# Fitting a minibinder to the charged helical face of a Yqey-like protein

The chemical problem at this site was that nonpolar side chains sat among closely spaced charges of both signs. A binder had to cover leucine, alanine and tyrosine while passing arginines and glutamates, so reaching an attractive charge could mean approaching a repulsive one. The target was a Yqey-like protein from Alphaproteobacteria, and the binder was a helical minibinder of 64 residues. All structures and effects described here came from computational prediction, and none was measured.

Target sequence: MLREEINVRLKEALKAKESRRVSTLRLVLAAIKDREIKARGDGSQSVVTDDEILHLLETMVRQRDEAIILYEKGNRPELASQEKEEKKIIQEFMPQQLGDEDIESAVIDAISSIGATSLKDMGSVMAKLRENYSGQMDFSKAGQLAKDRLS

Starting binder: GYEEVMRLIERALAEIENPILKAIVEYPKRRFLAGAGETPEGRRETQAIVEDIMRDDAEARRRR

Structure prediction before any mutation:
């Protein structure tokens, strides 16, 4: 189970004194706990599944991608670098990510599959990619490739 | 503590004039609220980042 793996990795990071990894894993566990609390309050099943955890991780990766863009625009490369490190730590718990060539092929296939021709179609392309590659793809890279091809 | 860092974040959002720097304060704020503010280390890190962003904004204003 991903939750147990994350806890084990946190304990290891504490022993190794890897402060960035510790802080990142604590945020992941806090997000999982918050989701569990909401599930109990809604009367739904209380156990957060590994698929729900993967969705939380994707959201956390997206948030870091957004921060990186703005930190670079603001001439804060040291802060962008910290976010990149956190992104890598989070991605360690996600399925093996597609390499750049496979991402490009997936983007081309999604565009062709939908018949996308312009930036108006970006939402449909990205929805298709997220449906087919959840947790397996760097969607920031995929989005940039799709944007470049559709503009 | 926690409340002091929250007041610093609120001050930064009110006082920063550079729209890029104002927008980037939202990310340390989000991390703080998501759990970084629950530890002394997270509070210190958040405070340092926000203060540094405010300092950059203040310096840019003086150069105008």
């Amino acid at each position: 189970m991903l939750r147990e793996e994350i806890n084990v990795r946190l304990k290891e990071a504490l022993k190794a004194k890897e402060s960035r990894r510790v802080s990142t894993l604590r945020l992941v566990l806090a997000a999982i706990k918050d989701r569990e609390i909401k599930a109990r309050g809604d009367g739904s099943q209380s156990v957060v599944t590994d698929d729900e955890i993967l969705h939380l991780l994707e959201t956390m990766v997206r948030q870091r991608d957004e921060a990186i863009i703005l930190y670079e625009k603001g001439n804060r490369p040291e802060l962008a670098s910290q976010e990149k490190e956190e992104k890598k730590i989070i991605q360690e718990f996600m399925p093996q990510q597609l390499g750049d060539e496979d991402i490009e092929s997936a983007v081309i296939d999604a565009i062709s599959s939908i018949g996308a021709t312009s930036l108006k179609d970006m939402g449909s392309v990205m929805a298709k990619l997220r449906e087919n590659y959840s947790g397996q793809m760097d969607f920031s890279k995929a989005g940039q490739l799709a944007k470049d091809r559709l503009s | 503590g926690y409340e002091e860092v929250m007041r610093l974040i609120e001050r930064a959002l009110a006082e920063i004039e550079n729209p890029i720097l104002k927008a980037i304060v939202e990310y340390p704020k989000r991390r703080f609220l998501a759990g970084a503010g629950e530890t002394p280390e997270g509070r210190r890190e958040t405070q340092a980042i926000v203060e540094d962003i405010m300092r950059d904004d203040a310096e840019a204003r003086r150069r105008r």

In the starting model, binder helix 2 lay across target Ala67, Leu70 and Tyr71, while helix 3 offered acidic side chains to target Arg20 and Arg76. Each mutant was made from, and compared with, the best design so far, called the reference. All substitutions were in the binder.

## 1. Positions 35, 45 and 56

This mutant had asparagine in place of Gly35, methionine in place of Glu45 and serine in place of Asp56. Gly35, in a loop, had grazed target Leu27. On helix 3, Glu45 had formed a salt bridge with target Arg20, and Asp56 with target Arg76.

With these substitutions, predicted affinity fell sharply, and the binder could no longer be placed with confidence. Removing negative charge opposite the arginines was a plausible cause, though the effects of the individual changes could not be separated.

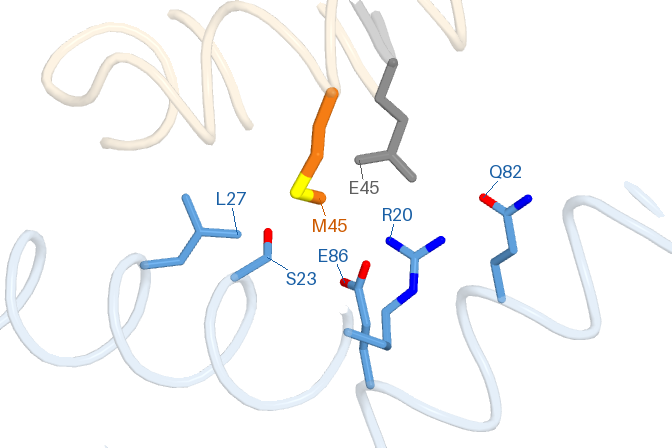
Methionine in place of Glu45, with the old side chain gray, the new one orange, and target residues including Arg20 and Gln82 blue. Here and below, any dashes link polar atoms that lie close in one sampled model; the text goes by what most predictions agree on, which may be fewer bonds.

## 2. Positions 24, 45 and 52

Here leucine stood in place of Ile24, isoleucine in place of Glu45 and arginine in place of Asp52. Ile24, on helix 2, had rested against target Leu70 and Tyr71. Glu45 had paired with target Arg20, and Asp52 on helix 3 with target Arg76, close to the target's Glu78.

Together, the substitutions were predicted to strongly disfavor binding. No reliable bound arrangement emerged. Arginine at 52 might have suited Glu78, but it would also have faced Arg76, and isoleucine could not replace the charge at 45.

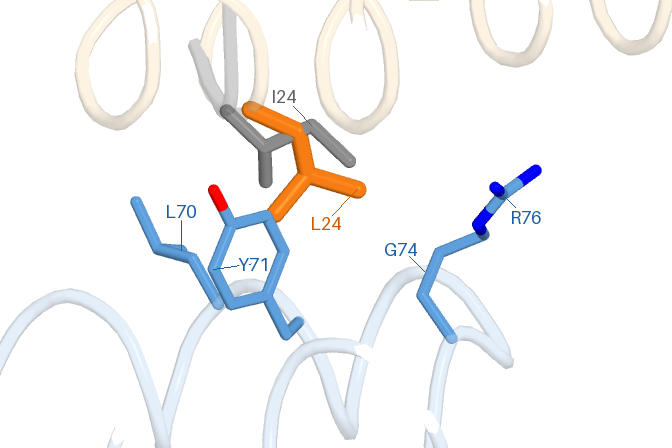
Leucine in place of Ile24, overlaid on the reference pose beside target Leu70 and Tyr71.

## 3. Positions 23, 30 and 31

Helix 2 received methionine in place of Ala23, histidine in place of Arg30 and glutamine in place of Arg31. Ala23 had brushed target Leu70, while Arg30 had leaned on target Gln63 and paired with target Glu66. Arg31 had bridged to target Glu86, near the target's Arg20 and Arg64.

With these introduced, computed affinity dropped steeply, leaving the binding geometry uncertain. Any relief of repulsion around position 31 may have been outweighed by the loss of ion pairs.

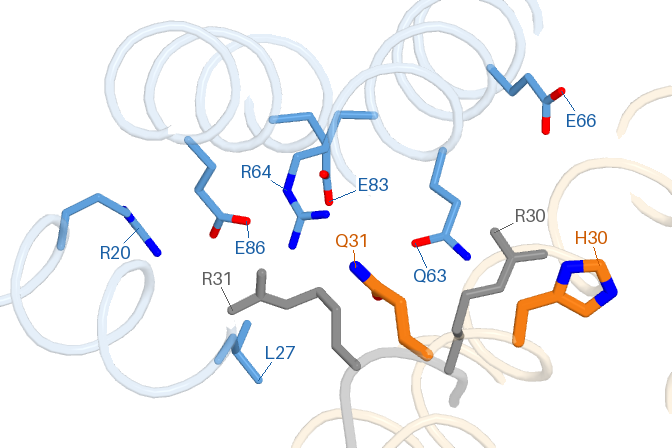
Glutamine in place of Arg31 and histidine in place of Arg30, with target Arg20, Gln63, Arg64, Glu66 and Glu86.

## 4. Positions 20, 23 and 53

The substitutions were alanine in place of Ile20 and tryptophan in place of both Ala23 and Ile53. Ile20, on helix 2, had lain against target Lys73. Ala23 and Ile53 had made only glancing contact with target Leu70 and Arg76, respectively.

In summary, this was a large predicted setback. The model offered no dependable complex. Lightly contacting positions do not necessarily have room for an indole ring, so crowding was one possibility, and lost packing at 20 another.

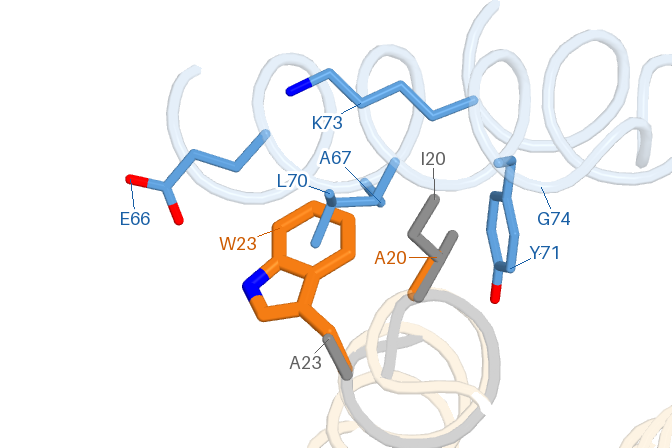
Tryptophan in place of Ala23 and alanine in place of Ile20, overlaid on the reference pose near target Leu70 and Lys73.

## 5. Position 51

This mutant carried arginine in place of Glu51, a helix 3 residue with no persistent target contact.

Compared with the reference, it produced about equivalent predicted binding and was not kept. The arginine found no steady partner either, and binder Ile20 lost its contact with target Lys73. The charge reversal was probably tolerated because it lay outside the interface.

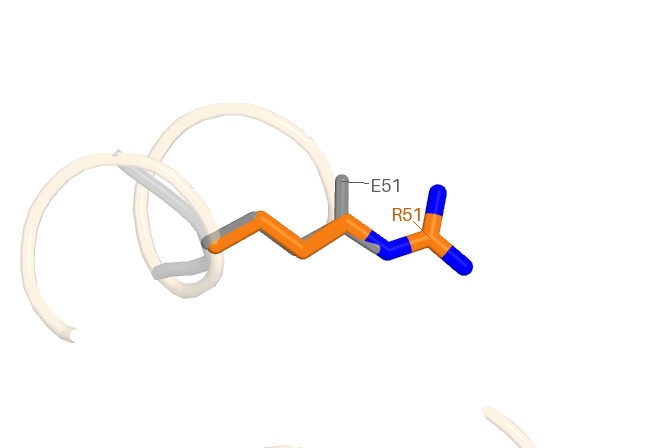
Arginine in place of Glu51, with no target residue near enough to draw.

## 6. Positions 20, 52 and 56

Tryptophan went in place of Ile20, tyrosine in place of Asp52 and glutamate in place of Asp56. Ile20 had contacted target Lys73, and both aspartates had paired with target Arg76.

With this combination, modelled affinity fell a long way, and the binder's position became unclear. Glutamate preserved the charge at 56 but lengthened its reach, while tyrosine removed the charge at 52. Either could have disturbed the pairing with Arg76, although the bulk at 20 might also have mattered.

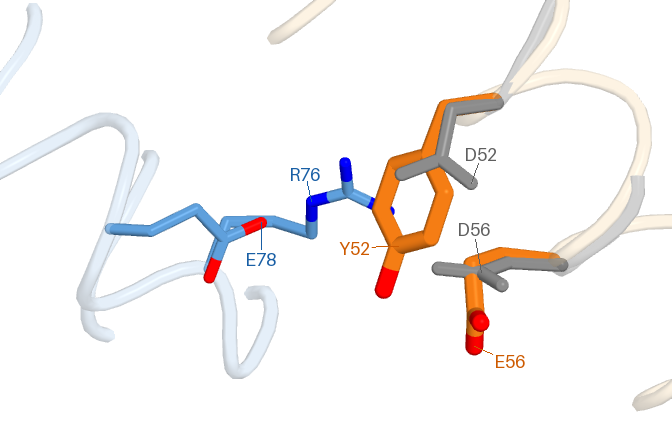
Tyrosine in place of Asp52 and glutamate in place of Asp56, overlaid on the reference pose with target Arg76 and Glu78.

## 7. Positions 23, 45 and 52

This mutant had leucine in place of Ala23, glutamine in place of Glu45 and tryptophan in place of Asp52. Ala23 had just reached target Leu70, while the acids had engaged target Arg20 and Arg76, respectively.

The set heavily disfavored binding in the prediction, which gave no trustworthy placement. As in mutants 1 and 2, helix 3 had lost acids facing both arginines, suggesting a shared electrostatic cause.

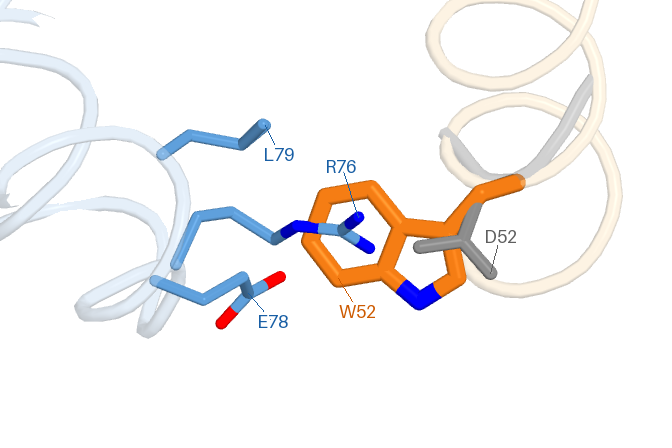
Tryptophan in place of Asp52, overlaid on the reference pose with target Arg76, Glu78 and Leu79.

## 8. Position 36

The only substitution was valine in place of Ala36, a loop residue that had skimmed target Leu27.

With valine introduced, predicted affinity fell. Val36 made fuller contact with Leu27, but binder Arg30 lost its salt bridge to target Glu66. The branched side chain may have shifted the loop or the docking enough to cost more than the added packing returned.

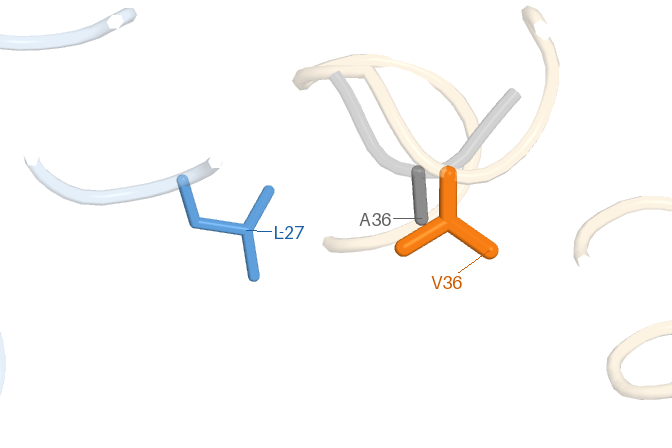
Valine in place of Ala36, beside target Leu27.

## 9. Positions 45, 52 and 56

Helix 3 received glutamine in place of Glu45 and tryptophan in place of both Asp52 and Asp56. These acids had supplied the salt bridges to target Arg20 and Arg76.

The computed result was a major setback, with no convincing bound structure. Tryptophan can stack against arginine, but in this combination it apparently did not make up for the missing carboxylates.

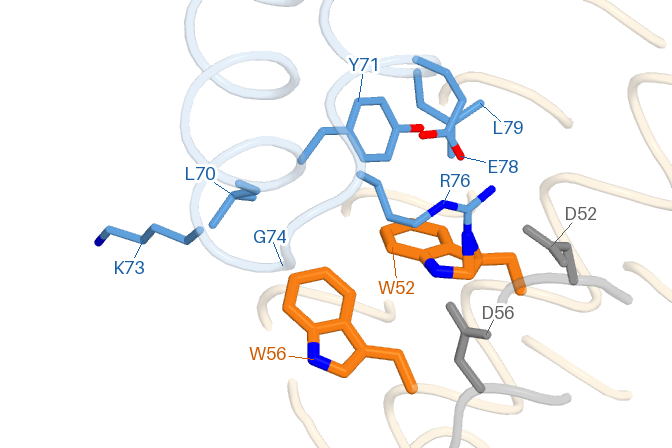
Tryptophan in place of Asp52 and Asp56, with target residues including Tyr71, Arg76 and Leu79.

## 10. Position 31

Here tryptophan stood in place of Arg31, which had paired with target Glu86 despite the nearby target Arg20 and Arg64.

Relative to the reference, this produced much looser predicted binding. The new contacts could not be read reliably, but the single substitution showed how sensitive this position was. The salt bridge may have outweighed the neighboring repulsion, or the rigid ring may not have fitted.

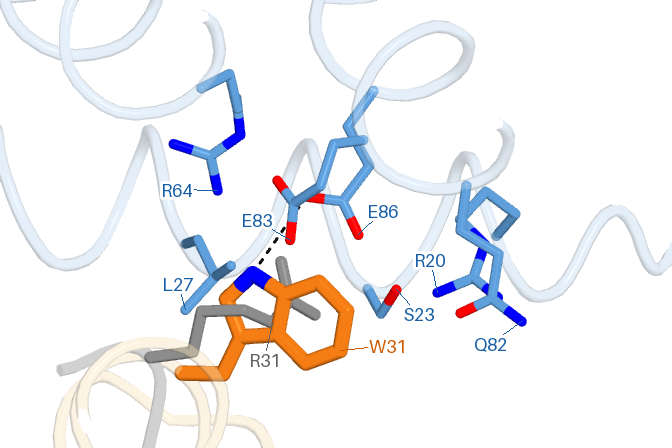
Tryptophan in place of Arg31, among target Arg20, Leu27, Arg64, Glu83 and Glu86.

## 11. Position 45

This mutant carried only glutamine in place of Glu45, the partner of target Arg20.

With glutamine there, expected affinity fell greatly, and the model could not settle on a complex. Glutamine has nearly the shape of glutamate without its charge, so the ion pair was probably what mattered. Its loss could also have sufficed to explain mutants 1, 2, 7 and 9, leaving their other substitutions hard to judge.

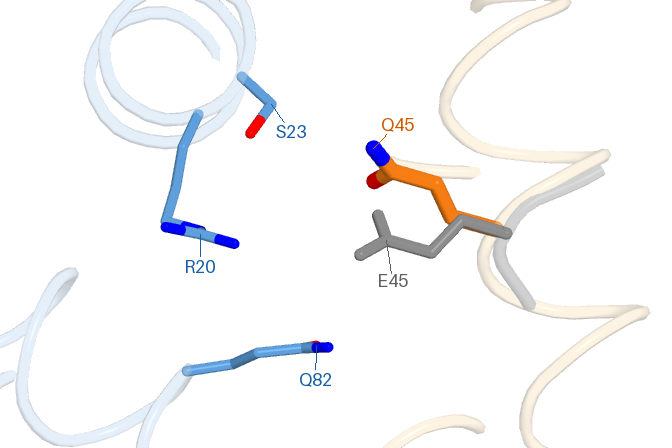
Glutamine in place of Glu45, with target Arg20, Ser23 and Gln82.

## 12. Positions 24, 28 and 31

Helix 2 received threonine in place of Ile24, tryptophan in place of Pro28 and leucine in place of Arg31. Ile24 had covered target Leu70 and Tyr71, Pro28 had lightly touched that tyrosine, and Arg31 had paired with target Glu86.

Once these were introduced, predicted affinity dropped far below the reference, and the docking was unresolved. Losing Arg31 was a likely contributor, given mutant 10, so little could be concluded about positions 24 and 28.

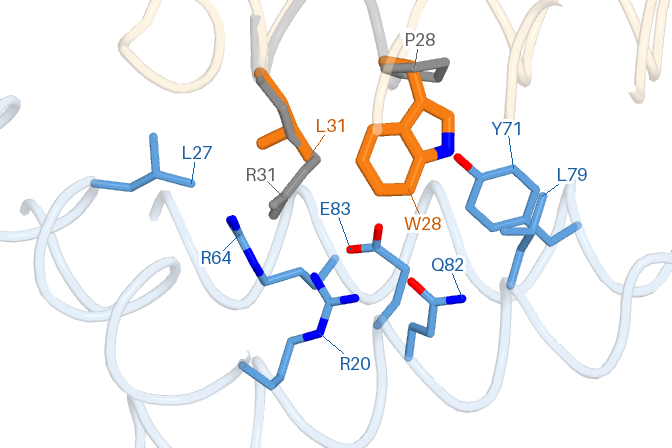
Leucine in place of Arg31 and tryptophan in place of Pro28, overlaid on the reference pose near target Arg64, Tyr71 and Glu83.

## 13. Position 27

The substitution was asparagine in place of Tyr27, which had lain across target Glu66, Ala67 and Leu70 from helix 2.

Compared with the reference, still the starting design, it produced much tighter predicted binding, and this mutant became the new reference. Asn27 nestled against target Ala67 and Tyr71 and hydrogen bonded to target Tyr71 and Glu83. Binder Arg31 gained a salt bridge to that same glutamate. Binder Arg30 traded its pairing with target Glu66 for a hydrogen bond to target Gln63, and came near target Arg64. The gain plausibly came from the new polar network around Glu83.

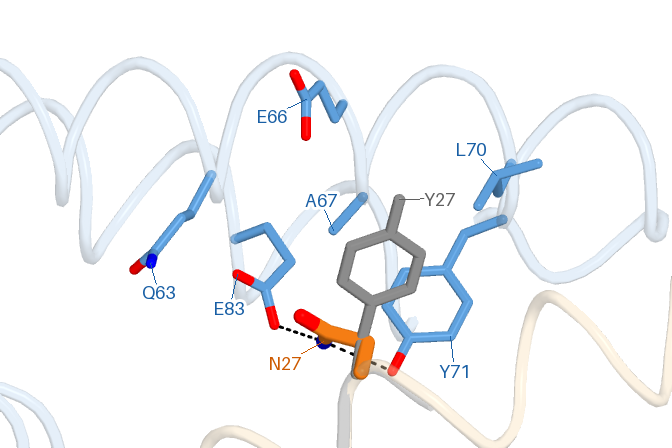
Asparagine in place of Tyr27, with target Glu66, Ala67, Leu70, Tyr71 and Glu83.

## 14. Positions 27, 28 and 30

This mutant had tyrosine in place of Asn27, leucine in place of Pro28 and glutamine in place of Arg30. Asn27 had hydrogen bonded to target Tyr71 and Glu83, and Pro28 had grazed that tyrosine. Arg30 had contacted target Gln63 near the like charge of target Arg64.

Overall, this was a predicted improvement, and it was carried forward as the reference. Unlike the starting tyrosine, the restored Tyr27 packed against target Glu83 and hydrogen bonded to it, while still touching target Ala67. Leu28 only skimmed target Tyr71, Gln30 had no lasting target contact, and binder Arg31 gained packing against target Leu27.

Replacing a helical proline may have relaxed the backbone, and removing Arg30 may have eased repulsion. Neither was tested alone, but together they apparently let tyrosine sit differently.

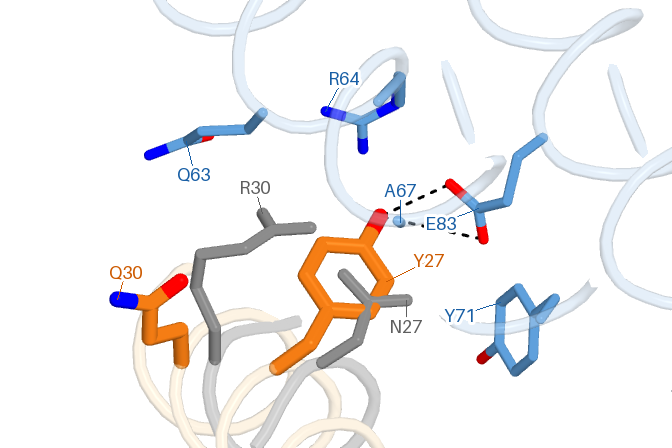
Tyrosine in place of Asn27 and glutamine in place of Arg30, with target Gln63, Arg64, Ala67, Tyr71 and Glu83.

## 15. Position 23

Lysine went in place of Ala23, which in this reference rested against target Leu70.

Predicted binding was about equivalent, and alanine was retained. Lys23 also contacted Leu70, presumably through its hydrocarbon stem, and its charge gained no partner.

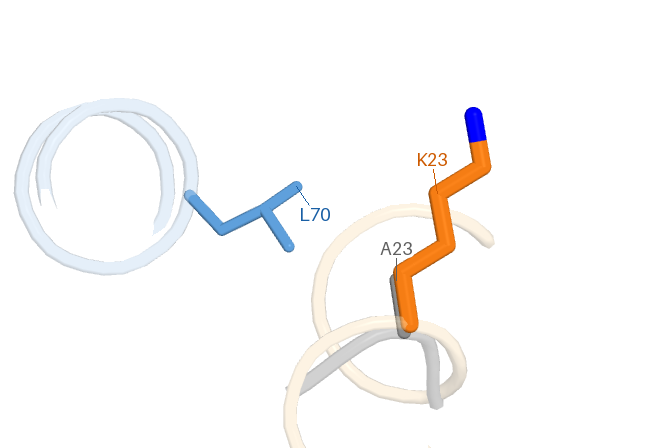
Lysine in place of Ala23, beside target Leu70.

## 16. Position 27

This mutant carried arginine in place of Tyr27, which had touched target Ala67 and hydrogen bonded to target Glu83.

With arginine, modelled affinity fell, so tyrosine stayed. Arg27 kept the Ala67 contact and formed a salt bridge with Glu83, but it sat close to target Arg64, and binder Arg31 lost its packing against target Leu27. Repulsion and lost packing probably outweighed the new ion pair.

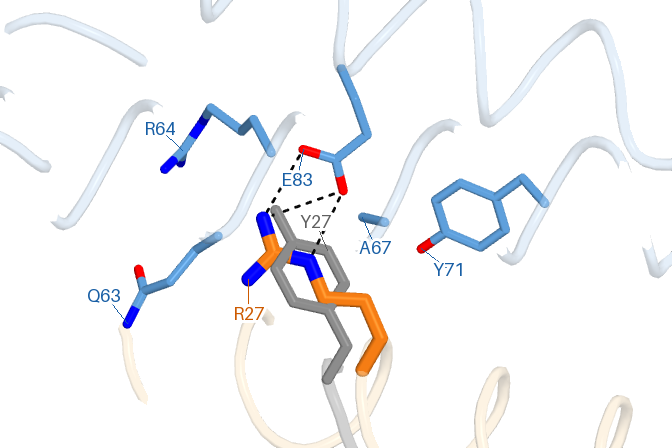
Arginine in place of Tyr27, with target Arg64, Ala67, Tyr71 and Glu83.

## What the predictions favored

The best design was mutant 14: GYEEVMRLIERALAEIENPILKAIVEYLKQRFLAGAGETPEGRRETQAIVEDIMRDDAEARRRR

It differed from the start only by leucine in place of Pro28 and glutamine in place of Arg30, yet its predicted binding was far better and its interface was confidently modelled.

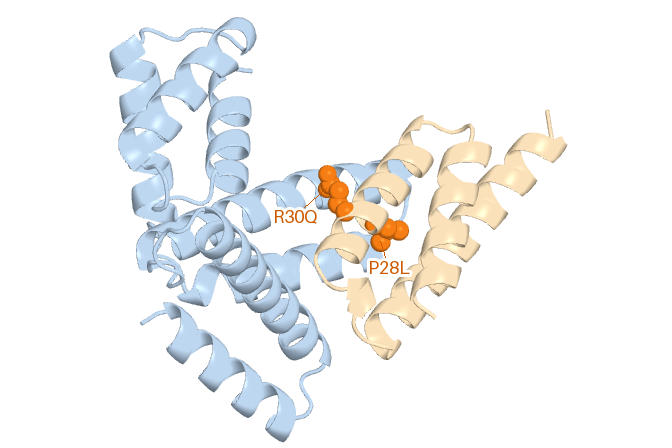
The whole final complex, with the target pale blue, the binder pale orange and the side chains that differ from the start as orange spheres.

The predictions favored glutamate at binder position 45, facing target Arg20, and arginine at 31, reaching target Glu83 and Glu86. Single substitutions supported both. Aspartates at 52 and 56 paired with target Arg76, though they were only changed in combinations. Nonpolar contact came from binder Ile20 against target Lys73, Ala23 against target Leu70, Ile24 against target Leu70 and Tyr71, and Ile49 against target Leu79.

At 27, the preference was for an uncharged hydrogen bond donor able to reach target Glu83: asparagine in the starting background, or tyrosine alongside Leu28 and Gln30. Lysine at 23 and arginine at 51 were tolerated without predicted benefit. The changes to avoid were neutralizing Glu45, putting tryptophan at 31, valine at 36 or arginine at 27, and stripping several charged contacts at once.